# Antibody recognition of a Cactin C-terminal domain

An arginine projects from a strand of the target, a eukaryotic protein containing the C-terminal domain of the splicing factor Cactin. Together with several lysines, it gives the site a basic character, interrupted by nonpolar side chains. The binder is an antibody Fv made of VH and VL chains. All structures and effects on binding described here are computed predictions, not laboratory measurements.

Target sequence: MGELEKEEEMIKGESKKGMGENEEKFNEEVNLDKKYAWNNKYKPRKPKYFNRVHTGYEWNKYNQTHYDHDNPPPKTVQGYKFNIFYPDLIDKSKAPGFKIQKTDNPDVCILRFVAGPPYEDIAFKIVNREWEHSHKKGFKCTFERGIFHLWVNFKRMRYRR

Starting design: VH: QVQLVQSGAEVKKPGSSVKVSCKASGGDFDDYEISWVRQAPGQGLEYLGYIGPLINIKRYNQKFKGRVTITADKSTSTAYMELSSLRSEDTAVYYCARFDEIKGRGEDVDYWGQGTMVTVSS VL: DVVMTQSPLSLPVTLGQPASISCRSSQSFNPSLFGSSFYWFQQRPGQSPRRLIYKISDRDSGVPDRFSGSGSGTDFTLKISRVEAEDVGVYYCMQDTQSTSTFGQGTKLEIK

The predicted pose of the binder on its target:
């Protein structure tokens, strides 16, 4: 249908913005076993998305002592950019939201996006670290032109020796 | 409004098992995790474990390894905690609770069941 | 497992005066999206517990602003700036930074 073509155009538009240094596509989607009370009015479908993950080296004091440019520390996840496409959201009076749920691994959690009909919830497995909430440090949480943006960078750990 | 209603009090003999239910109403059962906490008479709170029904994630207190089983039935919005090989020390009020820190939509309150007294005596 | 040690275990307080409860964990923990996974609970006589504070210092909805939490590393504090009669009960700290959650022993707050 024409709605799927809109979502494909949104993906192409987001994809054309390119990748930053140390960014890659992020597709760690988790399947949900959820039923929707409104499925008798609208056929539930998953939103499309184009997400990015940012990785890098942590050059804390310990790592500066034990690693160098030729022998760097392991890369770690530093943040995410979620772009979830909701062009046909029925109730636009409420912006999409998200929920964070625990797993059996304390280093990992489930980030679940919730918007409403006709869209199913969509969820991703992410690293369980605190986010910076300042826009000056890259935080973005907006719903514009049918795209829900959740862009986060992890808080810098104060100290590690 | 979210409400957690637990099954009634039970009297059990040592060596037997007990299964306590926690029925959730209001809200969406998939939206939260159900934790189990107990309190022996005159004592403090003790954590048993939890279940996240949406993806069937479970975590148990190691102290109860092999004796506690936590399950959920999404079709009835009910969580269960079963404690086997009961001892007199297991006499306690057993609570189910939700106290997660879900972001996005003002879900910064906890909900507790009314408690289920389990008495283990010969 | 992580041991949470509360002090004092019994706290008699005059109405209108401040109260302070300490909690020390046997291990430090790293913050997570669920906050620093450090909580304070209140249990009034004859009632189920209720959460007061999550993420070390964030108050739950409906919790009066006379309650405040603070701390870092292994040392945490709950303060009540002005104790009221309704504050009588037992207060518990809890952490959830390991494979299991653990509570402190409880602090019984009483009015003198």
């Amino acid at each position: 249908m024409g709605e799927l073509e809109k979502e494909e155009e949104m993906i192409k538009g987001e994809s054309k913005k390119g990748m930053g240094e140390n960014e890659e596509k992020f597709n760690e989607e988790v399947n949900l076993d959820k039923k929707y009370a409104w499925n008798n009015k609208y056929k539930p479908r998953k939103p499309k998305y184009f997400n990015r993950v940012h990785t890098g080296y942590e050059w804390n004091k310990y790592n500066q002592t034990h690693y160098d440019h030729d022998n760097p520390p392991p890369k770690t996840v530093q943040g995410y950019k979620f772009n979830i496409f909701y062009p046909d959201l029925i109730d636009k009076s409420k912006a999409p939201g998200f929920k964070i749920q625990k797993t059996d691994n304390p280093d990992v959690c489930i980030l679940r996006f919730v918007a409403g009909p006709p869209y199913e919830d969509i969820a991703f497995k992410i690293v369980n670290r605190e986010w910076e909430h300042s826009h000056k440090k890259g935080f973005k949480c907006t719903f514009e032109r049918g795209i829900f943006h959740l862009w986060v960078n992890f808080k810098r750990m104060r100290y590690r020796r | 409004q979210v409400q957690l209603v637990q099954s009634g009090a039970e009297v059990k003999k040592p060596g037997s098992s007990v299964k306590v239910s926690c029925k959730a109403s209001g809200g969406d059962f998939d939206d939260y995790e159900i934790s189990w906490v107990r309190q022996a008479p005159g004592q403090g709170l003790e954590y048993l474990g939890y279940i996240g029904p949406l993806i069937n994630i479970k975590r148990y207190n190691q102290k109860f390894k092999g004796r506690v089983t936590i399950t959920a039935d999404k079709s009835t919005s009910t969580a269960y905690m079963e404690l086997s090989s009961l001892r007199s020390e297991d006499t306690a009020v057993y609570y189910c609770a939700r106290f997660d820190e879900i972001k996005g939509r003002g879900e910064d309150v906890d909900y507790w069941g009314q408690g289920t007294m389990v008495t283990v005596s010969s | 497992d992580v041991v949470m040690t509360q002090s004092p275990l019994s706290l008699p307080v005059t109405l209108g005066q401040p109260a302070s409860i300490s909690c020390r964990s046997s291990q430090s923990f790293n913050p997570s999206l669920f906050g620093s996974s450090f909580y304070w609970f209140q249990q009034r006589p004859g009632q189920s517990p209720r959460r007061l504070i999550y993420k070390i210092s964030d108050r739950d909805s409906g919790v009066p602003d006379r309650f405040s939490g603070s701390g870092s590393g292994t040392d945490f504090t709950l303060k009540i700036s002005r104790v009221e009669a309704e504050d009588v009960g037992v207060y518990y700290c809890m952490q959830d930074t390991q494979s299991t959650s653990t509570f402190g022993q409880g602090t019984k707050l009483e009015i003198k």

Numbering runs sequentially along each chain. Binder residues carry the prefix VH or VL, and unprefixed residues belong to the target. At the outset, VH Asp31 pairs with the arginine, Arg112, while VH Asp28 pairs with Lys34 and VL Asp96 with Lys102.

## CDR-H2 and the surface around Leu32

The variant carrying VH L54G and VL N30Y is predicted to bind about as well as the starting design. VH Leu54 rests against Leu32, Lys34 and Arg112. Glycine gives up that packing but forms a main-chain hydrogen bond with Asp33, which may compensate along with new contacts elsewhere. Neither side chain at VL 30 steadily engages the target. The starting design is retained.

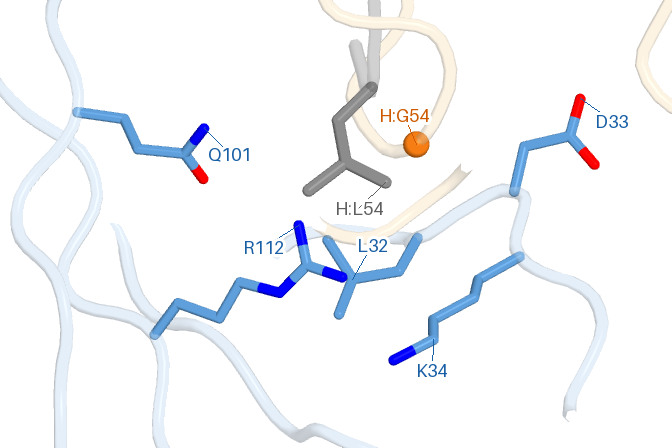
VH L54G beside Leu32, Asp33, Lys34 and Arg112, with the old side chain in gray, the new residue in orange and target residues in blue. Only one of the repeated predictions is pictured each time, with dashes for its possible hydrogen bonds; the text counts only contacts that most of the models share.

Predicted binding after VH I55F and VL G35T is better than that of the starting design. VH Ile55 only grazes the target, whereas phenylalanine lies against Val30, Leu32 and Ile110, a nonpolar patch suited to an aromatic ring. VL 35 has no persistent contact here as either glycine or threonine. Because the substitutions arrive together, neither can take the credit alone. Both are carried forward.

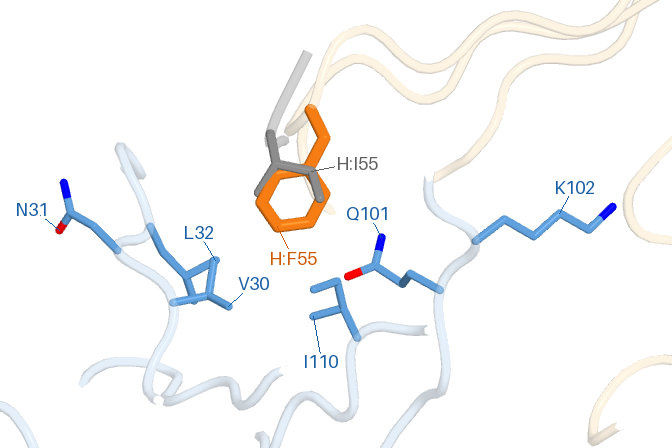
VH I55F with Val30, Leu32 and Ile110 of the target.

## The CDR3 loops at Phe98 and Pro106

The short version for VH K103P with VL Q98A: likely worse binding than the best design so far, by prediction. VH Pro103 still touches Phe98 but, lacking an amide hydrogen, loses the main-chain hydrogen bond that lysine makes there. VL Ala98 keeps glutamine's contact with Pro106 but not its hydrogen bond to the Thr103 backbone. Neighboring CDR-H3 contacts also fall away. Either substitution could be responsible, and neither is kept.

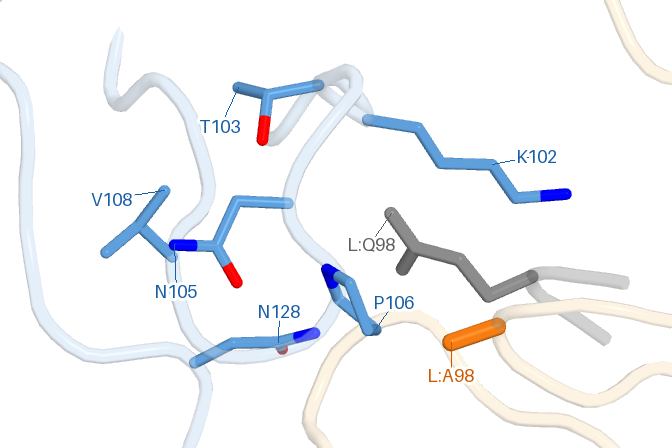
VL Q98A near Lys102, Thr103 and Pro106.

## Around Arg112

With VH D30Y and VH L54Y, the binder is expected to grip the target about as well as the best design so far. VH Tyr54 preserves leucine's packing against Leu32 and adds a hydrogen bond to Arg112, while VH 30 stays marginal with either side chain. The extra bond brings no evident net gain, and the pair is set aside.

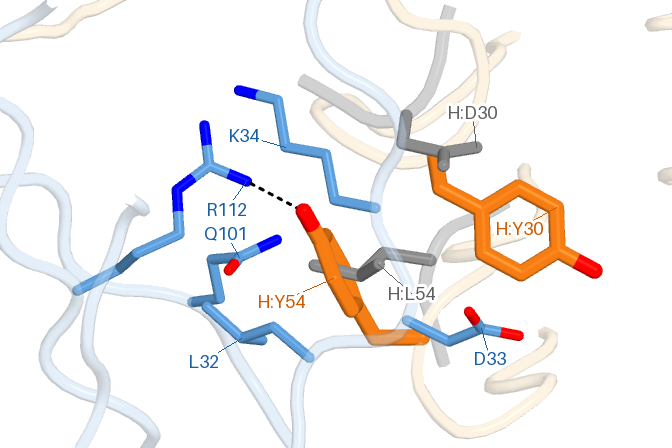
VH L54Y and VH D30Y beside Leu32, Asp33, Lys34 and Arg112.

When VH D31Y and VL N30Y are modeled, the stability of the complex is essentially unaffected. VH Asp31 forms salt bridges with Lys34 and Arg112 but sits near the like charge of Asp121. Tyrosine instead lies against Lys34, Arg112 and Val114, keeping the backbone hydrogen bond to Lys99. Packing and relief of repulsion may offset the lost ion pairs. VL 30 again makes no lasting contact, and neither substitution is adopted.

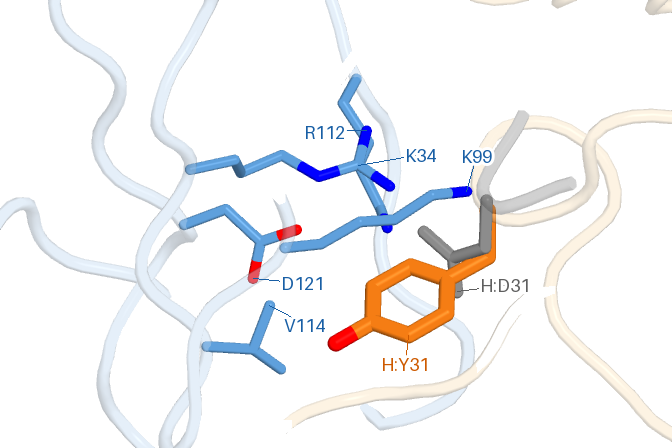
VH D31Y among Lys34, Arg112, Val114 and Asp121.

## VL along Glu130, Asn128 and Lys102

Upon VL S32N, the complex is predicted to form more readily than with the best design so far. Serine merely brushes the loop from Asn128 to Glu130. Asparagine makes a main-chain hydrogen bond with Glu130 and reaches Met157, while VL Lys55 gains a salt bridge to Glu130. Since the hydrogen bond uses backbone atoms, the benefit may lie in how CDR-L1 is seated. This substitution is carried forward.

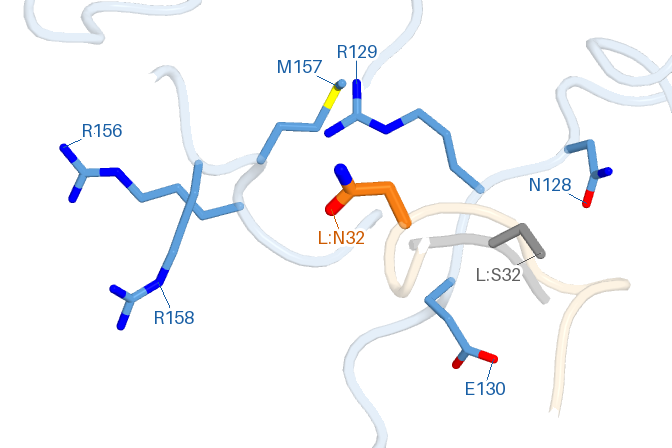
VL S32N next to Asn128, Arg129, Glu130 and Met157.

The VL Q98M variant shows no real difference in computed binding from this new best design. Glutamine and methionine both lie against Lys102 and Pro106, suggesting that a long, flexible side chain serves with or without an amide. Glutamine stays.

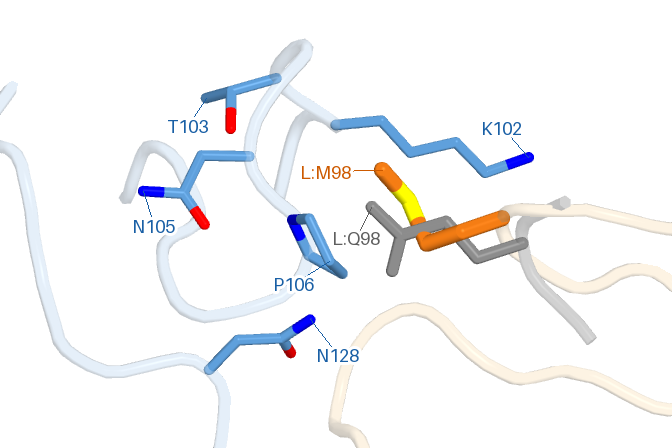
VL Q98M with Lys102, Thr103 and Pro106.

Modeled binding after VL L33V is on par with that of the best design so far. Leucine leans on Asn128, which the shorter valine hardly reaches. VL Phe34 picks up contact with Asn128 and VL Asn32 with Arg158, so neighbors may absorb the loss. Leucine is retained.

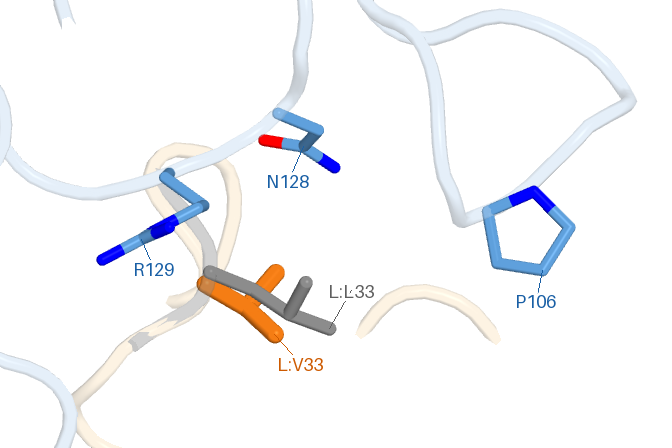
VL L33V near Pro106, Asn128 and Arg129.

In short, the prediction for VL N32I is likely no change. Isoleucine reproduces both the main-chain bond to Glu130 and the contact with Met157, which supports the idea that asparagine's amide is dispensable in this arrangement. The best design so far keeps VL Asn32.

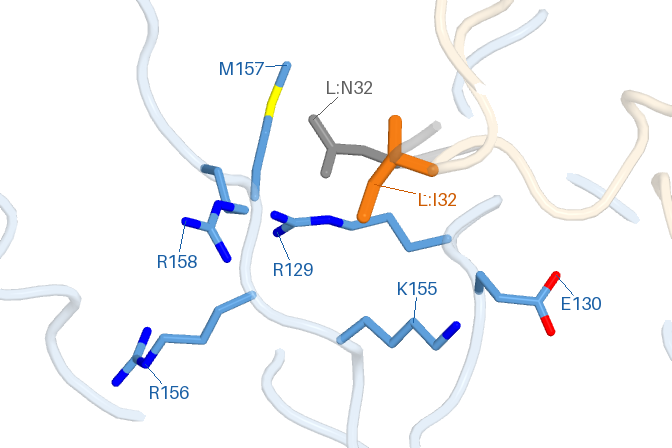
VL N32I beside Glu130 and Met157.

With VL T35N, the binder is predicted to hold the target less well. In the best design so far, VL Thr35 now nestles against Lys102 and Asn128 and hydrogen-bonds to Asn128. Asparagine maintains the hydrogen bonding but loses the packing, and the salt bridge from VL Lys55 to Glu130 disappears. Threonine's branched shape and methyl group plausibly provide a fit that polarity alone cannot, and it stays.

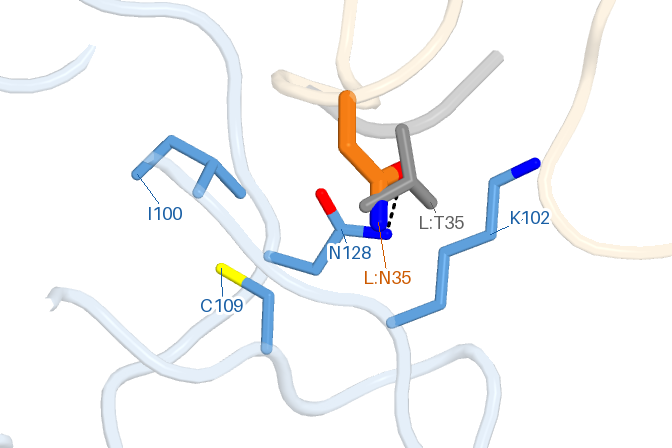
VL T35N among Ile100, Lys102, Cys109 and Asn128.

## VH across the target's strands

Modeling VH D31H with VH E101K leaves the complex about as stable as that of the best design so far. Histidine exchanges aspartate's salt bridges for hydrogen bonds to Arg112 and Asp121 and packing against Arg112 and Val114. As with tyrosine, the trade appears even. VH 101 remains peripheral despite its reversed charge, while VH Asp100 gains an ion pair with Lys99. Neither substitution is kept.

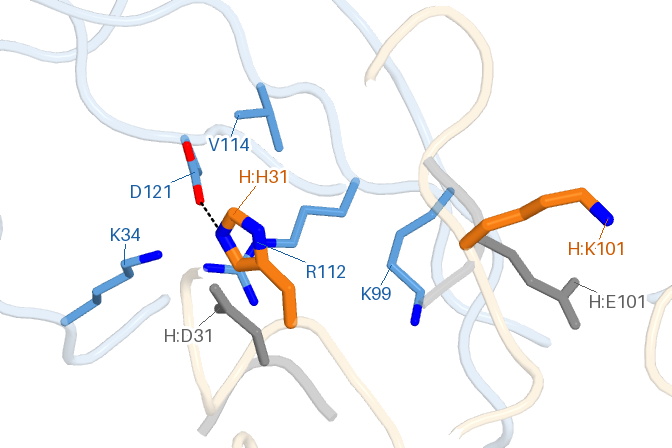
VH D31H and VH E101K with Lys99, Arg112, Val114 and Asp121.

Upon VH F55D and VH E101M, the complex is expected to form about as readily as before. Aspartate abandons phenylalanine's contacts with Val30 and Ile110, and methionine, like glutamate, only skims Phe98 and Lys99. VL Asn32 also loses its hold on Glu130 and Met157. New contacts from VH Asp100 and VH Ile102 may compensate, but do not clearly explain such tolerance. The result cautions against treating VH Phe55 as essential, although it remains in the best design so far.

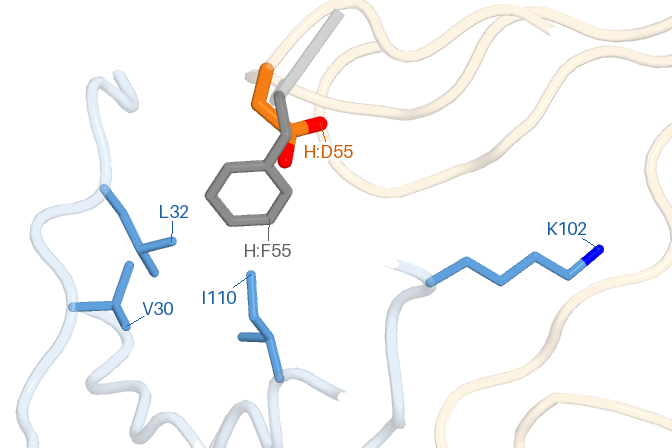
VH F55D near Val30, Leu32 and Ile110.

## The flanks at Met157 and Ala115

The variant with VL N32F and VL Q98L is a weaker predicted binder than the best design so far. Phenylalanine preserves asparagine's contacts with Glu130 and Met157 and extends to Lys155 and Arg156. Leucine keeps glutamine's contact with Pro106 but loses Lys102. The cost could come from that loss or from placing a bulky ring among charged residues, and this design cannot separate the two. Both substitutions are dropped.

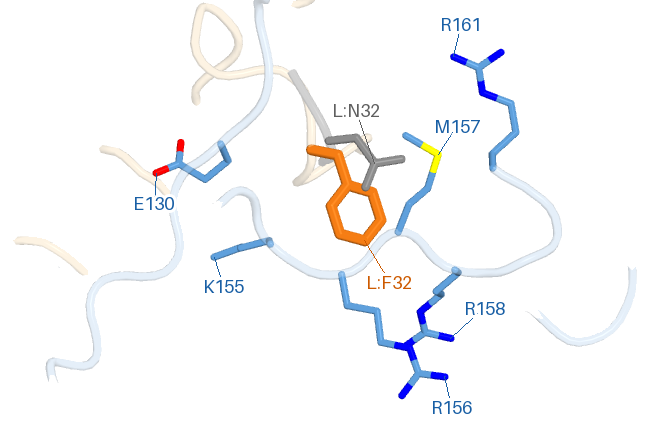
VL N32F alongside Glu130, Lys155, Arg156 and Met157.

Computed binding after VH R105F roughly matches that of the best design so far. Arginine lies over Gly97 and hydrogen-bonds to the Ala115 backbone, whereas phenylalanine has no side-chain donor and scarcely meets Pro96. Elsewhere, VH Asp30 replaces VH Asp31 as a partner of Lys34, and VH Leu54 regains Arg112. The arginine's contacts appear replaceable, but the substitution offers no advantage and is not adopted.

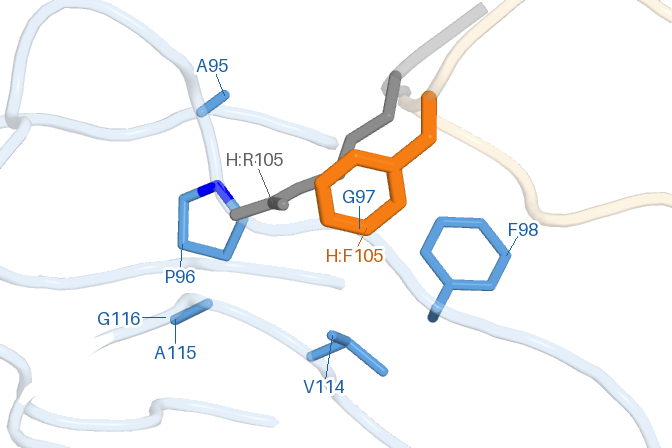
VH R105F near Pro96, Gly97 and Ala115.

## CDR-L1 at Ile100 and Trp131

The short version for VL F34P: likely far better binding, as modeled, than the best design so far. Phenylalanine contacts Ile100, Arg129 and Trp131 and makes a backbone hydrogen bond to Asn128. Proline forgoes that bond, keeps the three contacts and also fits against Cys109 and Asn128.

The surrounding loop changes its hold. VL Asn30 and VL Asn32 gain hydrogen bonds to Glu130, while VL Asn32 gives up its main-chain bond and its Met157 contact, and VL Thr35 loses its backbone bond to Asn128. Proline's compact ring and restricted backbone may favor a loop shape that suits this surface. The substitution is kept.

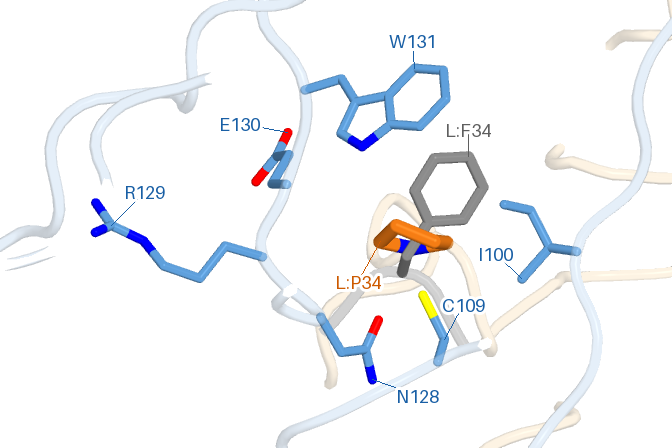
VL F34P among Ile100, Cys109, Asn128, Arg129 and Trp131.

## The interface as a whole

The best design overall combines VH I55F with VL S32N, VL F34P and VL G35T. It is predicted to bind far better than the start, and its interface is modeled with confidence.

Final design: VH: QVQLVQSGAEVKKPGSSVKVSCKASGGDFDDYEISWVRQAPGQGLEYLGYIGPLFNIKRYNQKFKGRVTITADKSTSTAYMELSSLRSEDTAVYYCARFDEIKGRGEDVDYWGQGTMVTVSS VL: DVVMTQSPLSLPVTLGQPASISCRSSQSFNPNLPTSSFYWFQQRPGQSPRRLIYKISDRDSGVPDRFSGSGSGTDFTLKISRVEAEDVGVYYCMQDTQSTSTFGQGTKLEIK

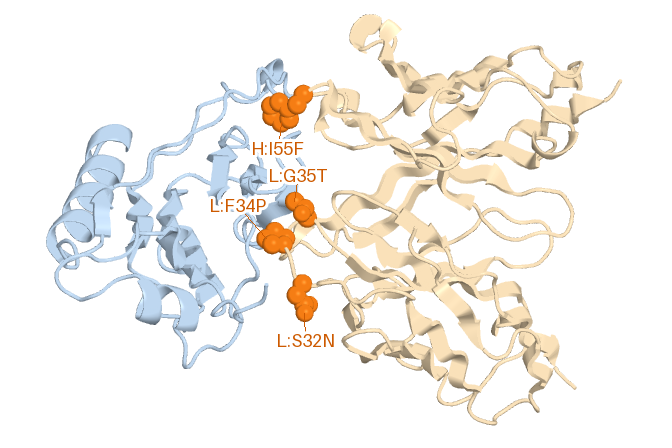
The final complex, with the target in pale blue, the binder in pale orange and side chains that differ from the start as orange spheres.

The predictions most clearly favor a closely fitted CDR-L1: proline at VL 34 against Ile100, Cys109 and Trp131, threonine at VL 35 against Lys102 and Asn128, and a medium-sized residue at VL 32 near Glu130. Isoleucine matches asparagine there, though it is compared only before the proline is introduced.

Acidic side chains complement the basic surface, with VH Asp28 and VH Asp31 at Lys34, the latter also at Arg112, VH Glu33 and VL Asp96 at Lys102, and VH Glu107 at Lys94. VH Phe55 covers Val30 and Ile110. Even so, VH 31, VH 54, VH 55 and VH 105 tolerate quite different chemistry in the combinations modeled.

The predictions disfavor asparagine at VL 35. On the weaker evidence of paired substitutions, they also argue against proline at VH 103, a large aromatic at VL 32, and alanine or leucine at VL 98. They favor leaving the VH 103 backbone free to bond with Phe98, and keeping a long, unbranched side chain at VL 98 across Lys102 and Pro106.